User: The target is tRNA lysidine(34) synthetase TilS.
Target sequence: MENNNNVCRLLRNDYIEPLYIRTRKHGDKICSKGMTGHQKVKDIFIDKKIPMKDRDLWPIVVDATDTIIWIPGIKKSKIDKSNKEKYDIILKYY
Starting antibody Fv, numbered sequentially along each chain: VH: EVQLVESGGGLVQPGGSLRLSCAASEITSDRYVDRWVRQAPGKGLEWVSDISSYDTTHYADSVKGRFSISRDNSKNTMYLQMSDLRAEDTAVYYCARIEKEKGEIKRVWGQGTTVTVSS VL: DIQMTQSPASLSASVGDRVTISCQASQDIGDYLNWYQHKPGRAPKLLIFDATKLDTGVPSRFSGSGSGTHFTLTISSLQPEDIATYYCLQTFTFPLTFGGGTKVEIK

Here is the predicted structure of the unmutated complex.
């Protein structure tokens, strides 16, 4: 219900199904919520001080176009909705 | 509106190879997925493969290692390279594009091309 | 992989009848279920997406319901042009999987 990186809310029309989970690839980038440009996943992991051993194992949520939607616990893309906005699905990371 | 036209079907012997093409009539989005779906005679529809606008690929287990999906952006055309063809690959092959355009998701299909694998 | 089981495999009904087709997923797929109509010699045609939403230009006699593992496609009043095979497709995860199809005939 707030800016919680463990929760991602999506409108179905903002992505192409299916969503799937993968680990990072070289050159990965996300259009972060609140930004007009892309941010490299490498730089996000450095900024968030993610331990080196965890970086290649961290889940990354993408849609069928391989566009990064959400890095659970860490960063949400521009298509994330607040709990006050309309959304079709809610994804939770535990 | 995008139109899709498949080509490259035909008769091929078991163990042979064939390349299908799916030409799109125009470029309308930079976020899309191109898809192959097939129907063998007397059977239902089967998903075969996807390729994303970022060239990420997915394959059905029945074709992994034998089929390769690719795209040539200069020709707005995707391809399905089929190798080590088997009788069970005989089917009508349809291509489709799912794209995000002007805030909407649009789904377009071709009319199909027939592949027959026979001795 | 997610298995999609359709029933019945075929049915025959009169014009004006209500027709119901079932689709069951081997695991919870939420609302990630599409319904397709397929006529011989034609490309598959999307009828319903997200389990319940009618695609643009699809007649209102078609409706979808269900969530999770059990889904239905309903034709409220069968018309002659509805002769086709109907397929559900799960879009929850790769590999994408269709149901086995339901062939609908008149009479």
All structures and binding changes here come from computation, not from lab measurement.

True or false: Y to T at light position 32 is predicted to boost affinity.

Expert: False; predicted affinity stays level. In CDR-L1, Y32 lies against target R12, Y15 and E17 and hydrogen bonds to Y15. The smaller threonine keeps only the E17 contact, so the ring seems dispensable here. The starting design remains the baseline.

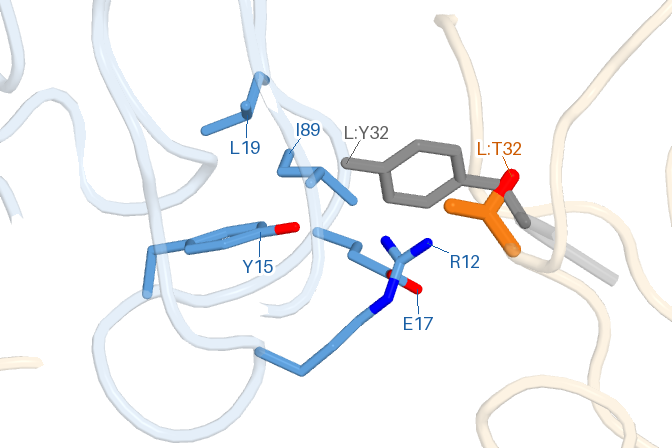
Light Y to T at position 32 near target R12, Y15 and E17, with the old side chain gray, the new one orange and target residues blue. Only one of the repeated predictions is pictured each time, with dashes for its possible hydrogen bonds; the text follows the consensus of the predictions, so the two can differ.

User: Can I order Y to N at heavy position 32 with N to V at light position 34 without expecting to lose binding?

Expert: Yes, predicted binding holds steady. Heavy Y32 only grazes target I16 and T65, and asparagine still grazes T65. Light N34 brushes target E17, while valine makes no lasting contact. With so little to lose or gain, the baseline stays.

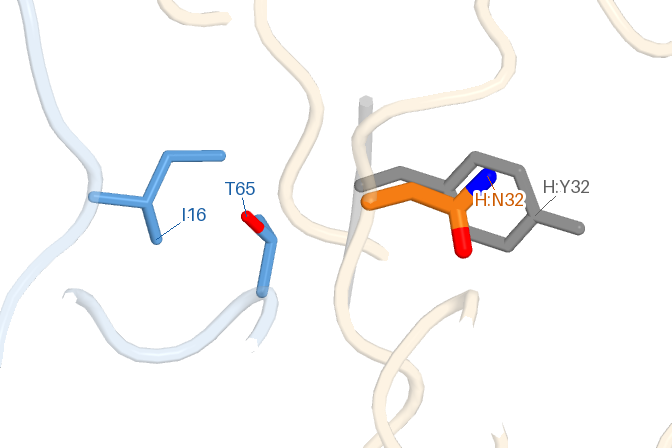
Heavy Y to N at position 32, with target I16 and T65.

User: Would a mutant with Y to L at heavy position 54 and Y to F at light position 32 be predicted to bind less well than the baseline?

Expert: No, about as well in the model, so neither is kept. Leucine in CDR-H2 rests on target D66 as tyrosine does. Light F32 lacks the hydroxyl that bonds to target Y15, but keeps the packing and adds I89. Heavy K100 also loses its bond to the target N13 backbone, at no apparent net cost.

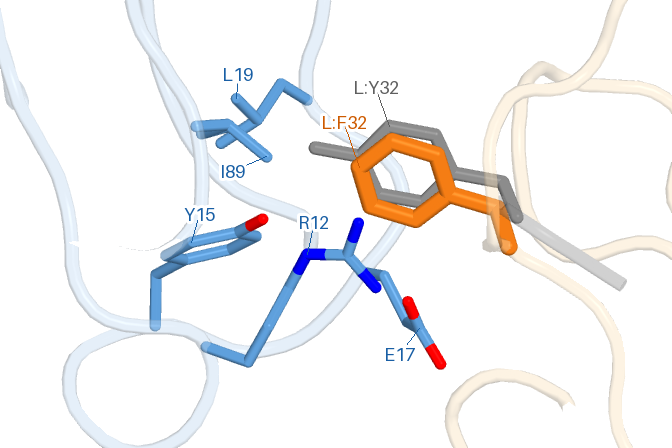
Light Y to F at position 32, with target R12, Y15, E17 and I89.

User: Do Y to Q at light position 32 and T to Y at light position 91 reduce predicted affinity?

Expert: Yes, predicted affinity falls sharply, and the pair is dropped. No reliable complex emerges, so the new contacts are unknown. In the baseline, T91 in CDR-L3 hydrogen bonds to target E17. Since light position 32 tolerates other changes, a bulky ring crowding E17 is my suspect, though it is not tested alone.

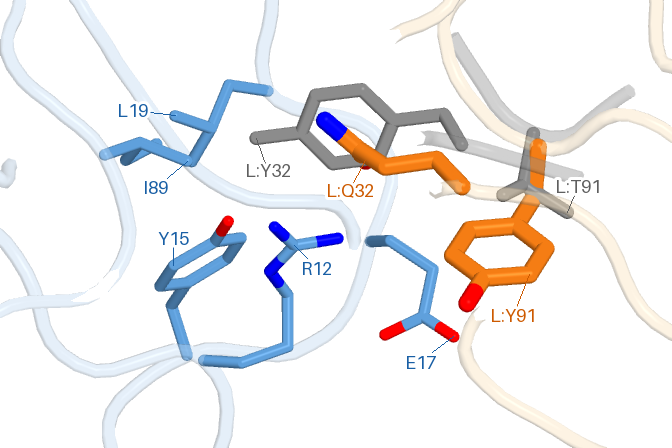
Light Y to Q at position 32 and T to Y at position 91, with target R12, Y15 and E17.

User: Should I expect Y to N at heavy position 32 with S to V at heavy position 52 to leave binding intact, or change it?

Expert: Expect a large change for the worse, with no dependable binding pose. The baseline stands. Heavy N32 is tolerated in an earlier mutant, which points toward position 52. There, serine hydrogen bonds to the target T65 backbone, and the branched, nonpolar valine may suit that polar spot poorly.

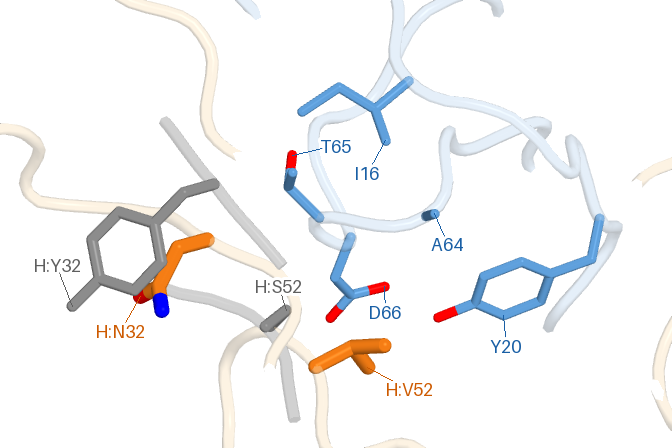
Heavy S to V at position 52 and Y to N at position 32, with target I16, A64, T65 and D66.

User: True or false: S to Y at heavy position 52 with F to Y at light position 94 would boost predicted affinity.

Expert: False; predicted affinity drops steeply and the model cannot place the antibody with confidence, so both are discarded. Tyrosine may be too large for serine's place against target T65. Light F94 lies on target P18 and Y20, where an added hydroxyl could also interfere.

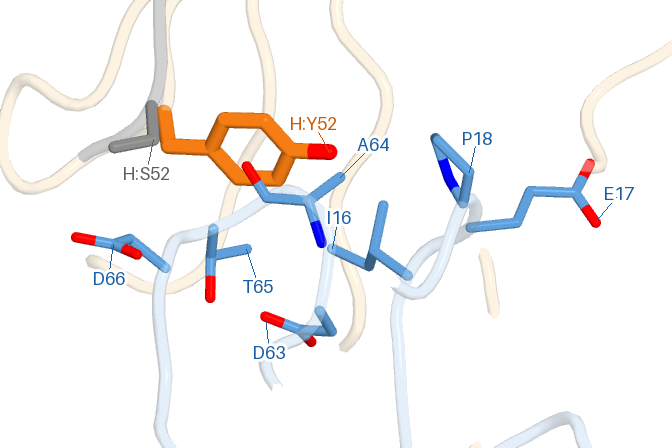
Heavy S to Y at position 52, laid onto the earlier design's pose, with target A64, T65 and D66.

User: Going by the predictions, is Y to N at heavy position 32 with G to F at heavy position 103 safe to order?

Expert: Yes, binding should hold steady in the model, though the baseline is unchanged. Heavy N32 again skims target T65. In CDR-H3, the G103 backbone bond to target N13 gives way to a faint touch. Heavy K100 loses its salt bridge to target D14, but it and heavy I105 gain packing on target I16, which may compensate.

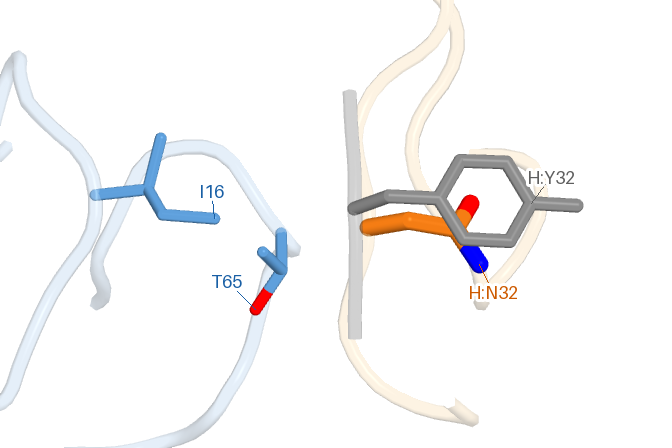
Heavy Y to N at position 32, with target I16 and T65.

User: Would R to H at heavy position 31 with F to S at light position 94 weaken predicted binding relative to the baseline?

Expert: No, it is predicted to bind about as well, and is not adopted. In CDR-H1, histidine trades arginine's salt bridge with target D63 for packing on T65 and a hydrogen bond to T67. Light S94 keeps target Y20 but loses P18. Heavy K100 switches its salt bridge from target D14 to D63, perhaps filling in for the arginine.

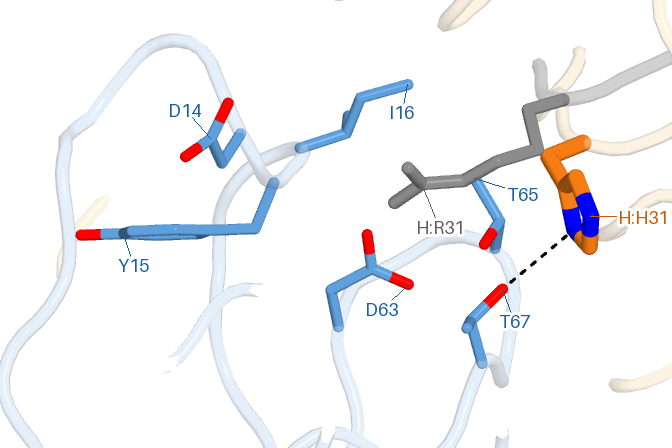
Heavy R to H at position 31, with target D63, T65 and T67.

User: Do Y to F at light position 32 and L to A at light position 96 lower the computed affinity?

Expert: Yes, computed affinity falls a long way and no trustworthy pose remains, so the baseline stays. Light F32 is tolerated earlier, making alanine the likelier cause. Light L96 sits against target P18, and shortening it probably leaves a gap beside that nonpolar ring.

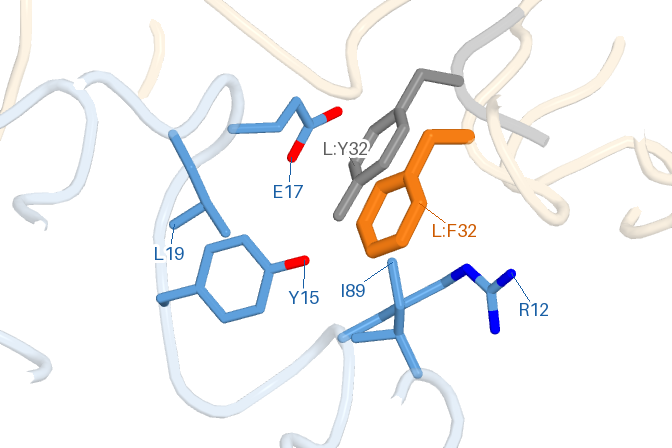
Light Y to F at position 32, with target R12, Y15 and E17.

User: Should I expect Y to V at heavy position 54 with N to G at light position 34 to alter binding?

Expert: Expect it to stay intact, without displacing the baseline. Valine only brushes target T65 and D66, where tyrosine rests on D66, and glycine gives up a marginal touch on target E17. Heavy S52 and K100 lose their bonds to the target backbone too, so none of these contacts seems essential.

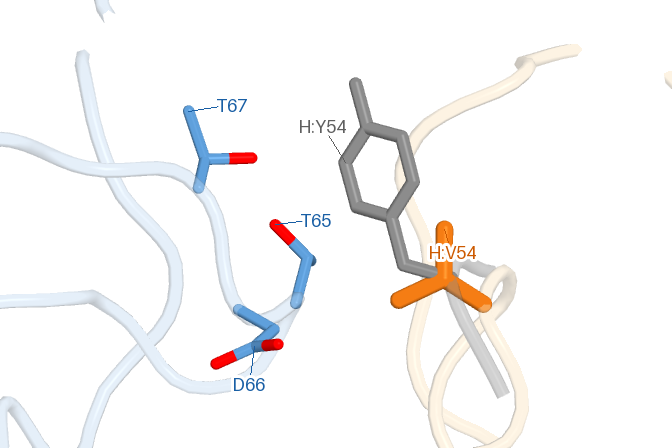
Heavy Y to V at position 54, with target T65, D66 and T67.

User: True or false: S to G at heavy position 53 with D to Y at light position 50 should raise affinity in the model.

Expert: True, predicted affinity goes up, and this mutant becomes the baseline. In CDR-L2, D50 forms a salt bridge with target R12 but sits near the like-charged E17. Tyrosine packs on both and hydrogen bonds to E17 and the R12 backbone. Heavy position 53 hardly meets target T65 either way. Replacing repulsion with packing plausibly explains the gain, though glycine may help by changing its loop's flexibility.

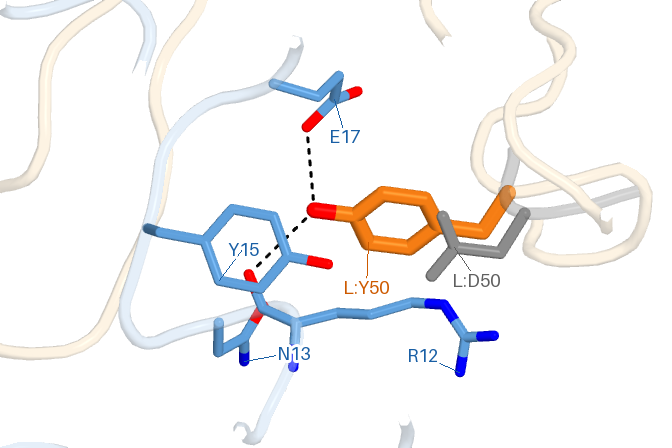
Light D to Y at position 50, with target R12 and E17.

User: Can I order R to A at heavy position 31 with F to P at light position 94 and expect to keep binding?

Expert: No, predicted binding drops heavily, so neither is kept. In this baseline, heavy R31 pairs with target D63, hydrogen bonds to T67 and the D14 backbone, and packs on T65 and T67. Alanine makes only glancing contacts. Light P94 loses target P18 and may distort CDR-L3. Either edit could be responsible.

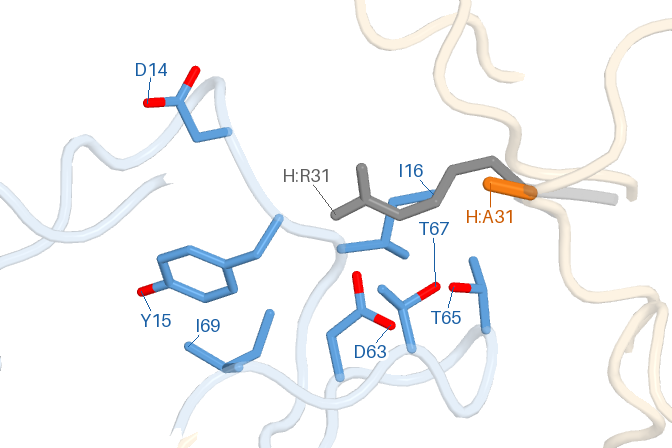
Heavy R to A at position 31, with target D14, D63, T65 and T67.

User: Would the G to L mutant at heavy position 53 be predicted to bind less well than the baseline?

Expert: No, about as well in the model, and glycine stays. Glycine grazes target T65, while leucine has no stable contact. Heavy R31 loses its contacts with target T65 and T67 at little apparent cost. Position 53 evidently does not require glycine.

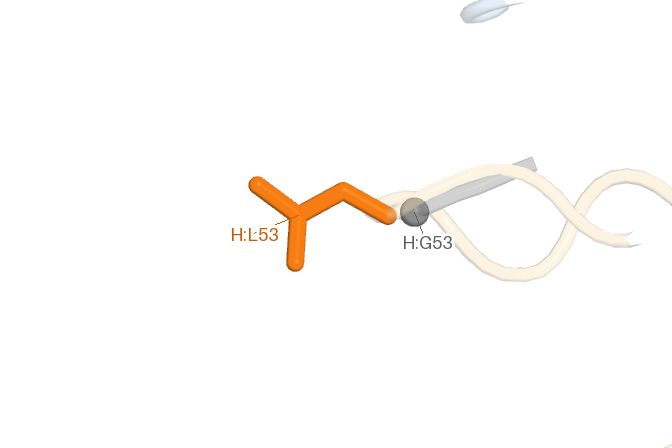
Heavy G to L at position 53, with no target residue close enough to be drawn.

User: Does I to F at heavy position 105 reduce predicted affinity?

Expert: Yes, predicted affinity decreases greatly, so isoleucine stays. This CDR-H3 residue fits against target N13 and I16, whereas phenylalanine keeps only I16. Heavy R31 also comes off target T65 and T67, and heavy Y54 off D66. The larger ring may shift how the heavy chain sits, though the lost contacts alone hardly explain so large a drop.

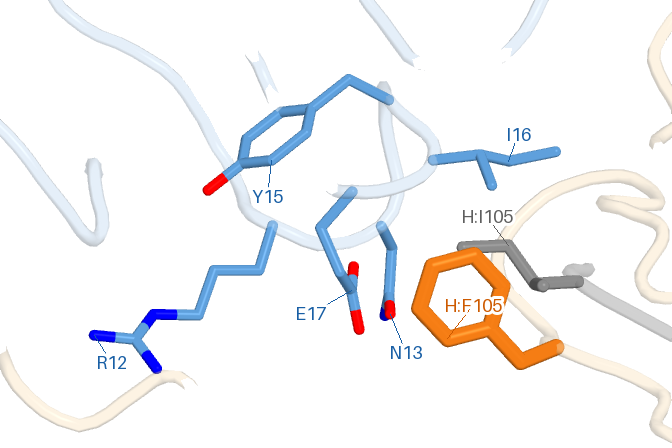
Heavy I to F at position 105, with target N13 and I16.

User: Should I expect F to W at light position 94 to leave binding intact, or change it?

Expert: Expect a change for the better, giving a new baseline. Tryptophan keeps phenylalanine's contacts with target P18 and Y20 and extends to A64. Heavy H58 comes off Y20, and heavy V33 replaces R31 on target T65. This single edit suggests that a broader ring covers the nonpolar patch more fully.

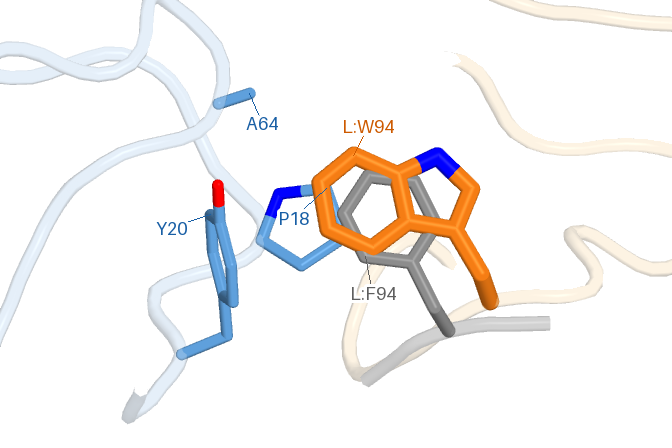
Light F to W at position 94, with target P18, Y20 and A64.

User: True or false: S to N at heavy position 52 with D to S at light position 31 would boost computed affinity.

Expert: True, computed affinity rises, and both edits join the baseline. Heavy S52 by now only packs on target T65. Asparagine keeps that and hydrogen bonds to target D66 and the A64 backbone, which valine and tyrosine side chains might not manage. Light S31 gives up aspartate's salt bridge to target R12, while light Y32 gains packing on target Y15 and I89. The new hydrogen bonds are a plausible cause, but the edits are not separated.

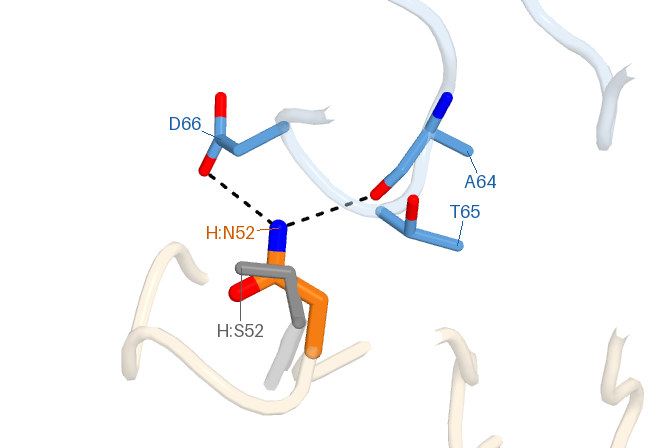
Heavy S to N at position 52, with target A64, T65 and D66.

User: Which design is best overall, and what does this target want?

Expert: That last mutant, predicted to bind far better than the start, with a confidently modelled interface. It carries heavy N52 and G53 and light S31, Y50 and W94.
Final sequence: VH: EVQLVESGGGLVQPGGSLRLSCAASEITSDRYVDRWVRQAPGKGLEWVSDINGYDTTHYADSVKGRFSISRDNSKNTMYLQMSDLRAEDTAVYYCARIEKEKGEIKRVWGQGTTVTVSS VL: DIQMTQSPASLSASVGDRVTISCQASQDIGSYLNWYQHKPGRAPKLLIFYATKLDTGVPSRFSGSGSGTHFTLTISSLQPEDIATYYCLQTFTWPLTFGGGTKVEIK

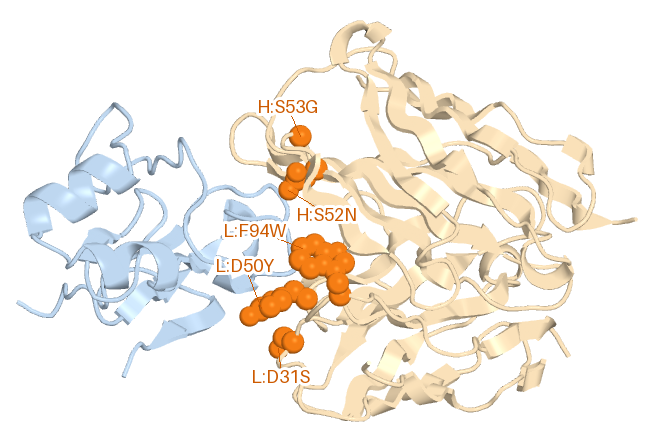
The final complex, with the target pale blue, the binder pale orange and side chains that differ from the start as orange spheres.

The predictions favor nonpolar cover for target P18, Y20 and A64, from a broad ring at light 94 and leucine at light 96. The target's A64 to D66 loop suits compact hydrogen-bonding side chains, heavy N52 and T56. Near target R12, tyrosine at light 50 appears preferable to aspartate, and in the final model it also contacts target D88, which pairs with light K53. Light T91 supplies a hydrogen bond to target E17, and heavy I98 and I105 rest on target I16 and N13. Heavy 32, 53 and 54 and light 32 and 34 look more forgiving.

The clearest thing to avoid is phenylalanine at heavy 105. On the weaker evidence of paired edits, the predictions also disfavor valine or tyrosine at heavy 52, tyrosine at light 91, alanine at light 96, and alanine at heavy 31 together with proline at light 94.